Designing a minibinder against a bacterial translational repressor toxin

How can a small protein grip a surface where greasy side chains lie among lysines and arginines? It must cover the hydrocarbon while leaving the charges with water or a partner. This is the problem posed by our target, the cytotoxic translational repressor of a bacterial toxin-antitoxin system.

Target sequence: MQSSRRVLFTQEFKRNIKNLAKKYRSIRADLTPYITQLENGELPGDQIPGIEQHVYKVRVPNQSAGKGKRGGFRMIYYLKLKEEIILLSMYSKTIKTDISIEEITQIIKNNS

The binder has 64 residues, forming two helices joined by a loop.

Starting binder: EEEEEEEEEEELIDEFWDFFFEQMEKLQKENGSLSFLAIWKKYSKVMDWLEEILEKRKKKKKKQ

Structures and outcomes alike come from computer prediction, and none is measured. Each mutant is compared with the parent, the best design so far. Edited positions always belong to the binder.

1. Q: On helix 1, E9 forms a salt bridge with target R25, E10 lies against target K22, and F21 rests on target F9, K14 and I17. What follows from E to K at position 9, E to Q at 10 and F to I at 21? A: Predicted affinity falls, and no reliable pose emerges. Charge repulsion at R25 or loss of the aromatic ring could be responsible.

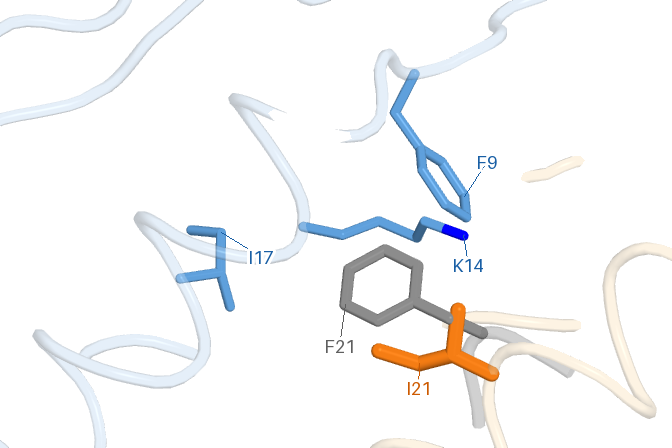
F to I at position 21 beside target F9, K14 and I17, with the old side chain gray, the new orange and target residues blue. The close-ups each come from a single predicted structure, whose polar contacts are dashed; the text follows the consensus of the predictions, so the two can differ.

2. Q: E10 touches target K22, and Q28 hydrogen-bonds to the backbone of target V7. What about E to L at position 10 with Q to M at 28? A: Predicted binding is essentially unchanged, so the parent stays. L10 still touches K22, while M28 trades the hydrogen bond for packing against target L8, perhaps an even exchange.

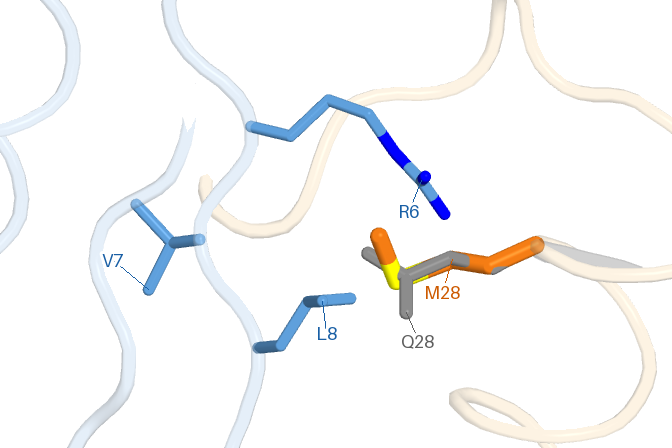
Q to M at position 28, with target R6, V7 and L8.

3. Q: F36, on helix 2, sits among target V7, F9, I35 and L87. Suppose we combine F to Y at position 36 with E to K at 9, beside target R25, and F to H at 21, over target F9, K14 and I17? A: This is expected to be a weaker binder, and it cannot be placed with confidence. Both ring edits bring polar atoms to greasy surfaces, a plausible cost, though the charge reversal may contribute.

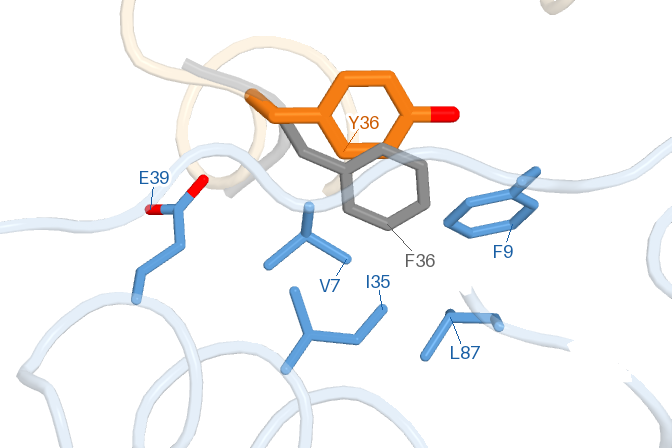
F to Y at position 36, with target V7, F9, I35, E39 and L87.

4. Q: D18 pairs with target K18, while E25 touches target F9 and hydrogen-bonds to Q11. What happens with D to Y at position 18 and E to Q at 25? A: Predicted affinity holds about steady. Y18 only grazes target K14 and K18, Q25 keeps just the F9 contact, and binder F21 now reaches target F13. Neither acid appears essential.

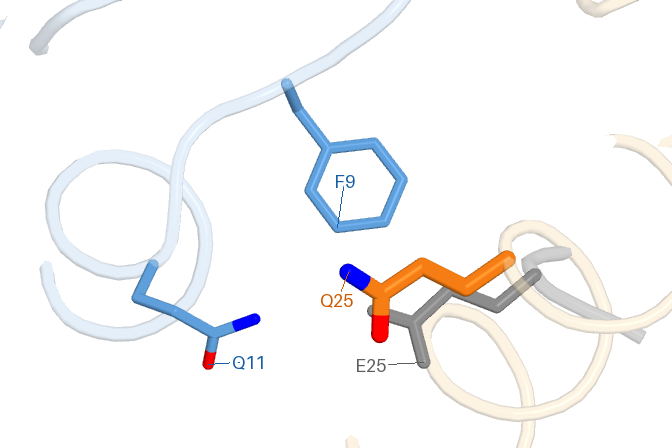
E to Q at position 25, with target F9 and Q11.

5. Q: W17 lies against target I17, K18, A21 and R28, whereas G32, in the loop, has no lasting contact. What do W to Y at position 17 and G to P at 32 do? A: Predicted binding is greatly improved, and this mutant becomes the parent. Y17 keeps those neighbors and adds a hydrogen bond to R28. P32 makes no lasting contact either, but may stiffen the loop. Either edit could account for the gain.

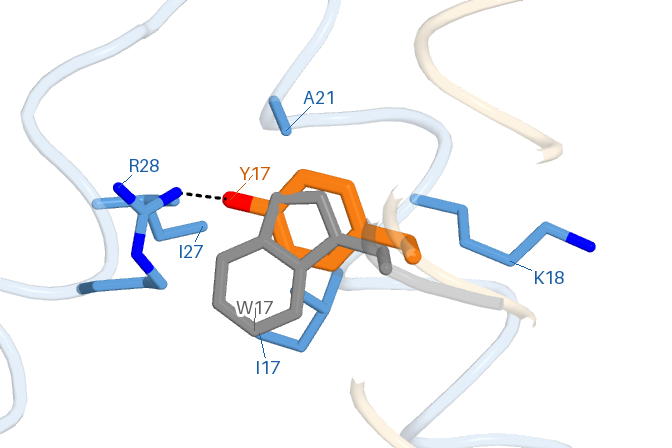
W to Y at position 17, with target I17, K18, A21, I27 and R28.

6. Q: F21 covers target F9, K14 and I17, and loop residue S35 hydrogen-bonds to target E39. How does the design fare with F to L at position 21 and S to L at 35? A: The predicted effect is strongly negative. L21 loses I17, and L35 touches E39 without a hydrogen bond. Leucine may fill the ring's space poorly, but the lost polar contact could also matter.

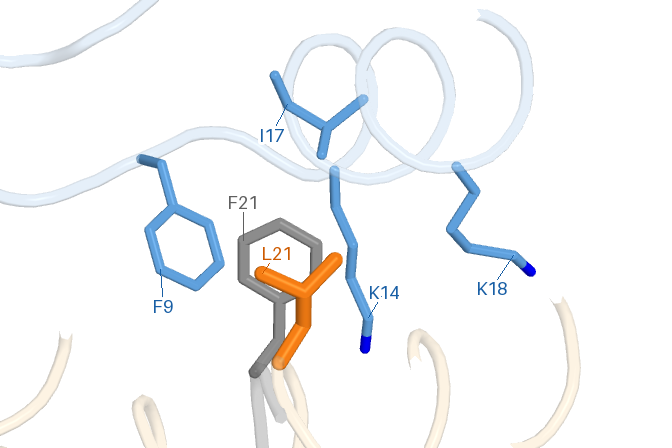
F to L at position 21, with target F9, K14, I17 and K18.

7. Q: E10 rests on target K22, while binder E22 and Y43 have no steady partners. What comes of E to L at position 10, E to D at 22 and Y to F at 43? A: Predicted affinity rises, giving a new parent. L10 stays on K22, D22 forms a salt bridge with target K14, and F43 lies against target R28. Binder D14 and D18 gain bridges to target K18 and K14 respectively, while E9 loses its bridge to target R25. Since L10 appeared in a neutral mutant earlier, the other edits are likelier contributors.

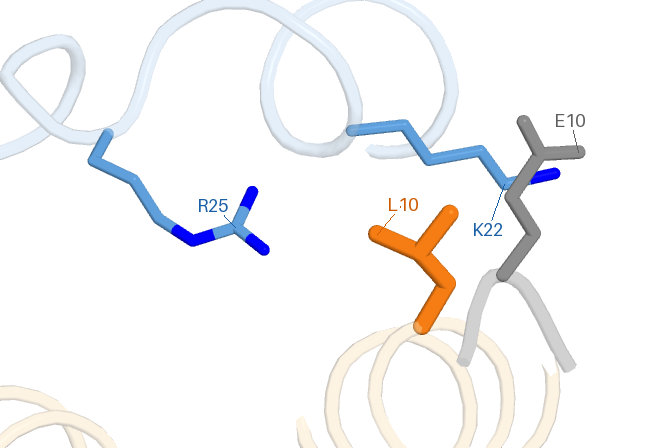
E to L at position 10, with target K22 and R25.

8. Q: In this parent, F21 contacts target F9, F13, K14 and I17, and the backbone of P32 hydrogen-bonds to target R6. What about F to Y at position 21 with P to H at 32? A: Predicted binding is sharply reduced. Y21 loses F13 and I17, and H32 merely leans on R6. The hydroxyl may not suit this greasy patch, and the loop may loosen without proline.

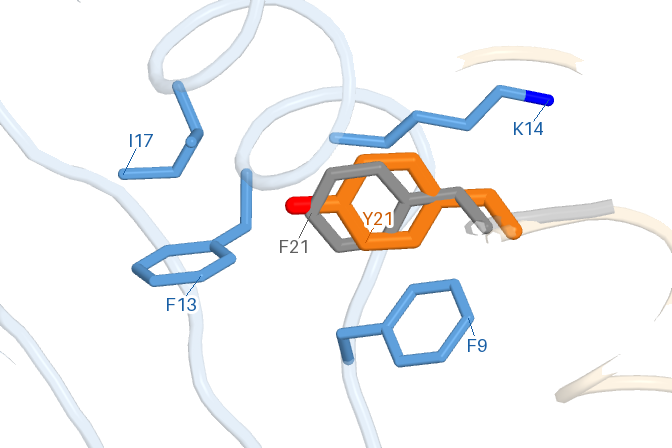
F to Y at position 21, with target F9, F13, K14 and I17.

9. Q: E25 hydrogen-bonds to target Q11, and L34, in the loop, has no regular contact. What follows from E to R at position 25 and L to V at 34? A: The predicted effect is neutral. R25 of the binder lies on target F9, and V34 remains unengaged. Packing by arginine's long chain may offset the missing hydrogen bond.

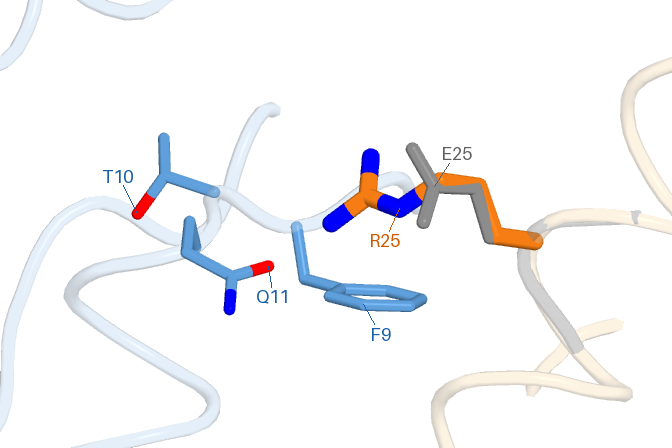
E to R at position 25, with target F9, T10 and Q11.

10. Q: Now E to R at position 25, again replacing the partner of target Q11, comes with K to V at 61, a helix 2 residue off the interface. What do you expect? A: Predicted binding stays about level. The arginine touches target F9 and hydrogen-bonds to its backbone and to Q11, while V61 finds no partner. Extra modelled hydrogen bonds evidently need not bring a gain.

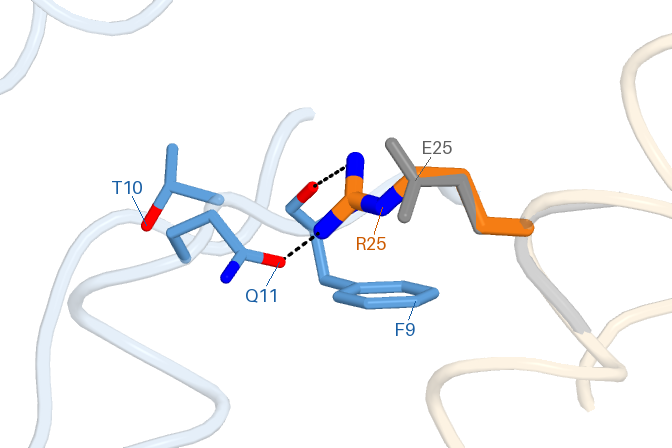
E to R at position 25, shown near target F9, T10 and Q11.

11. Q: I13 only brushes target R25, E25 bonds to target Q11, and L54 has no stable contact. What if we make I to K at position 13, E to R at 25 and L to F at 54? A: Predicted affinity hardly moves, and the parent is kept. K13 grazes target A21, the arginine meets target F9 and Q11, and F54 stays unengaged. These positions seem tolerant.

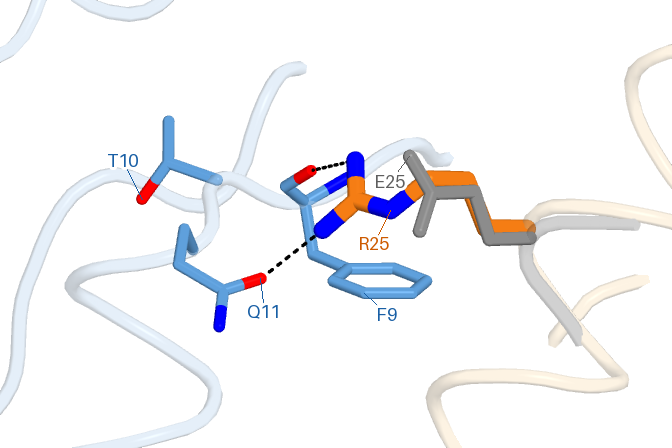
E to R at position 25, alongside target F9, T10 and Q11.

12. Q: Q28 hydrogen-bonds with target R6 and V7. W40 spans target R28, L31 and I35 and hydrogen-bonds to T32. How do Q to L at position 28 and W to E at 40 fare? A: The mutant is expected to be a weaker binder. Its pose shifts, L28 loses contact, and binder Y17 lets go of target R28. E40 bridges to that arginine and keeps the T32 bond, but leaves L31 and I35. A salt bridge probably cannot replace the large ring's hydrophobic cover.

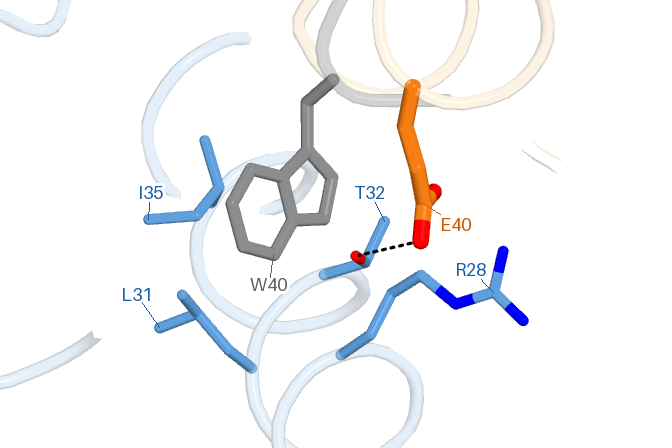
W to E at position 40, with target R28, L31, T32 and I35.

13. Q: D18 bridges target K14 and K18, P32 bonds to target R6, and F36 nestles against target V7, F9 and I35. What results from D to E at position 18, P to I at 32 and F to W at 36? A: The predicted effect is negative. E18 keeps only K18, I32 loses R6, and W36 retains the old ring's partners. Losing proline is a reasonable suspect, though crowding by tryptophan is not excluded.

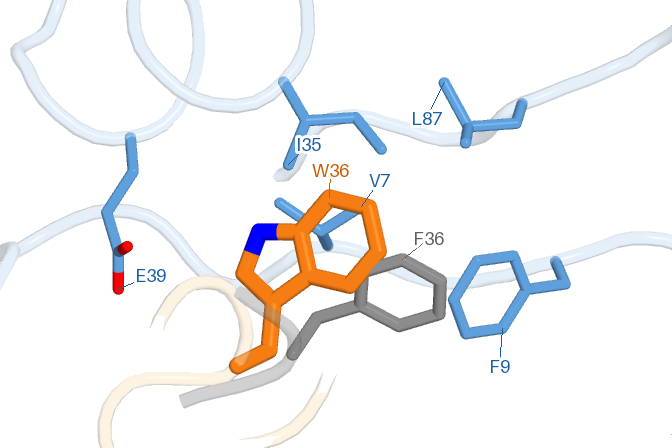
F to W at position 36, with target V7, F9, I35, E39 and L87.

14. Q: Q28 bonds to target R6 and V7, F43 lies on target R28, and E51 bridges target R25 and R28. What about Q to Y at position 28, F to Y at 43 and E to H at 51? A: Predicted affinity falls steeply. Y28 touches target R6 and L8 and bonds to R6, but loses V7; binder P32 also loses its R6 bond. Y43 disengages, and H51 touches R25 without salt bridges. Poorer support for the target's arginines may explain much of the drop.

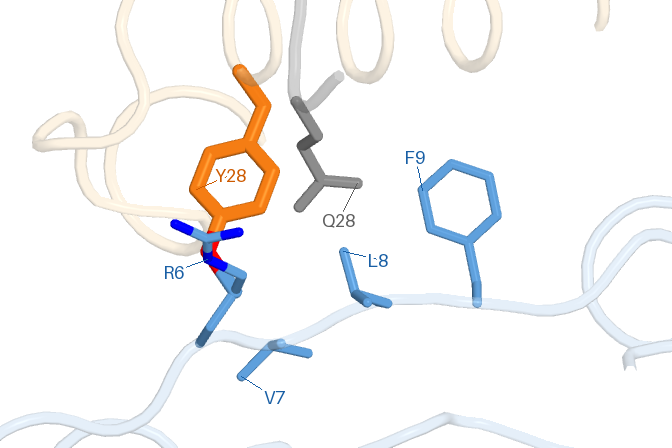
Q to Y at position 28, with target R6, V7, L8 and F9.

15. Q: D18 pairs with target K14 and K18, F21 fills the patch around target F9 and I17, and L37 touches target I35 and T36. What do D to H at position 18, F to E at 21 and L to Y at 37 bring? A: Predicted binding is much reduced, with no trustworthy pose. Burying a carboxylate in place of phenylalanine is likely costly, although the other edits may add to the loss.

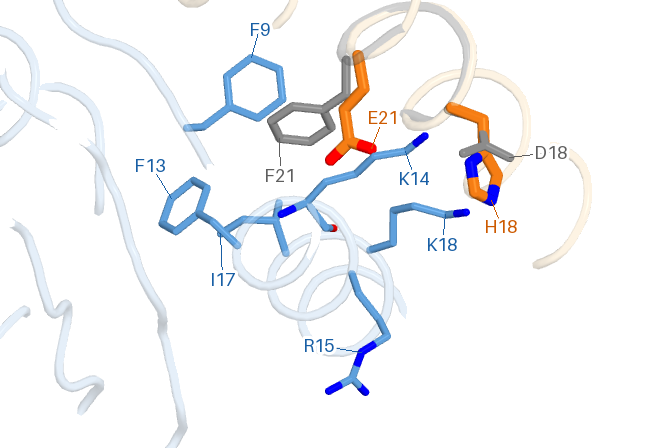
F to E at position 21 and D to H at 18, overlaid on the parent's pose, with target F9, F13, K14, R15, I17 and K18.

16. Q: D18 bridges target K14 and K18, K41 skims target T32 and T36, and D48 pairs with target R28. What happens with D to N at position 18, K to R at 41 and D to E at 48? A: Predicted binding is about the same. N18 hydrogen-bonds to K18, R41 still skims the threonines, and E48 scarcely reaches R28. The lost bridges seem dispensable, perhaps because binder D22 and E51 serve K14 and R28 too.

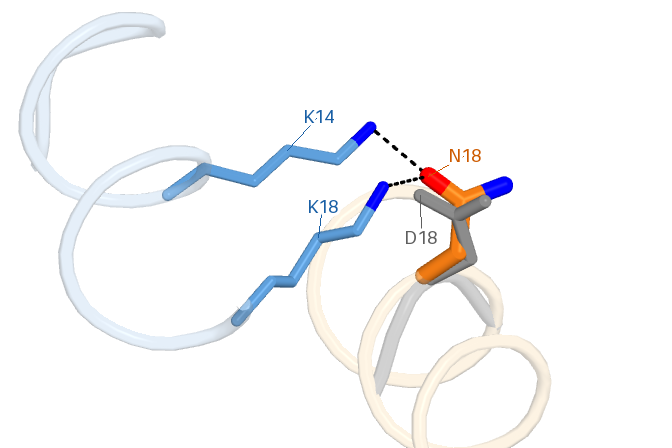
D to N at position 18, with target K14 and K18.

17. Q: D18 holds target K14 and K18, F21 covers target F9, F13, K14 and I17, and S35 bonds to target E39. What about D to Q at position 18, F to L at 21 and S to K at 35? A: Predicted affinity falls. Q18 hydrogen-bonds to K18, L21 misses F13 and I17, and K35 touches E39 while bonding to target S4. As an amide was tolerated at 18, the edits at 21 and 35 are likelier causes.

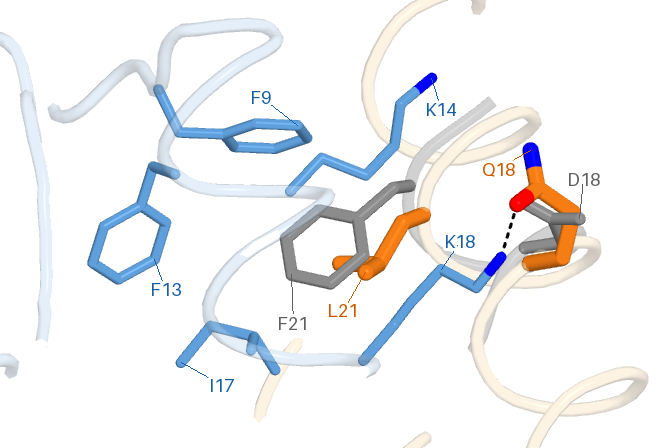
F to L at position 21 and D to Q at 18, with target F9, F13, K14, I17 and K18.

The best design is mutant 7, which carries L10, Y17, D22, P32 and F43. It has a confidently modelled interface and is expected to be a much stronger binder than the start.

Final binder: EEEEEEEEELELIDEFYDFFFDQMEKLQKENPSLSFLAIWKKFSKVMDWLEEILEKRKKKKKKQ

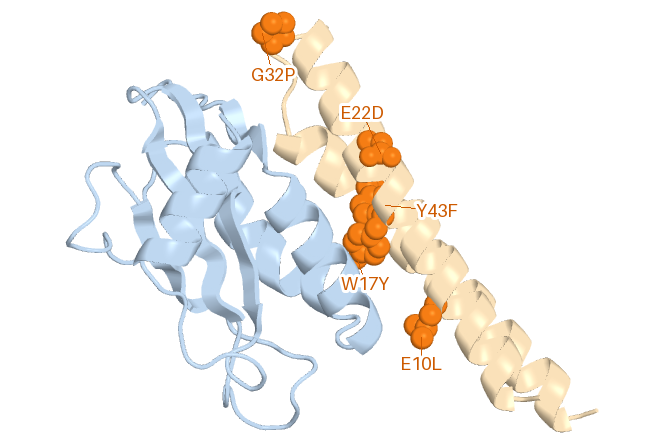
The final complex, with the target pale blue, the binder pale orange and side chains that differ from the start as orange spheres.

What, then, does this target want? The predictions favor an aromatic core: binder F21 on target F9, F13 and I17, F36 on target V7, F9 and I35, and W40 across target L31 and I35. Every mutant altering these rings loses predicted affinity, though each carries other edits too. They also favor Y17 and F43 beside target R28, proline at 32, and the hydrogen-bonding S35 and Q28 toward target E39 and V7, although methionine at 28 is tolerated in the starting design.

Around that core, the favored design sets acids against the target's basic residues: D14 at K18, D22 at K14, and E51 at R25 and R28. Binder positions 10, 13, 18, 25 and 48 allow some variation. The predictions argue against shrinking the core rings, making them polar or removing the loop proline, and they show no gain from trading hydrophobic cover for a salt bridge.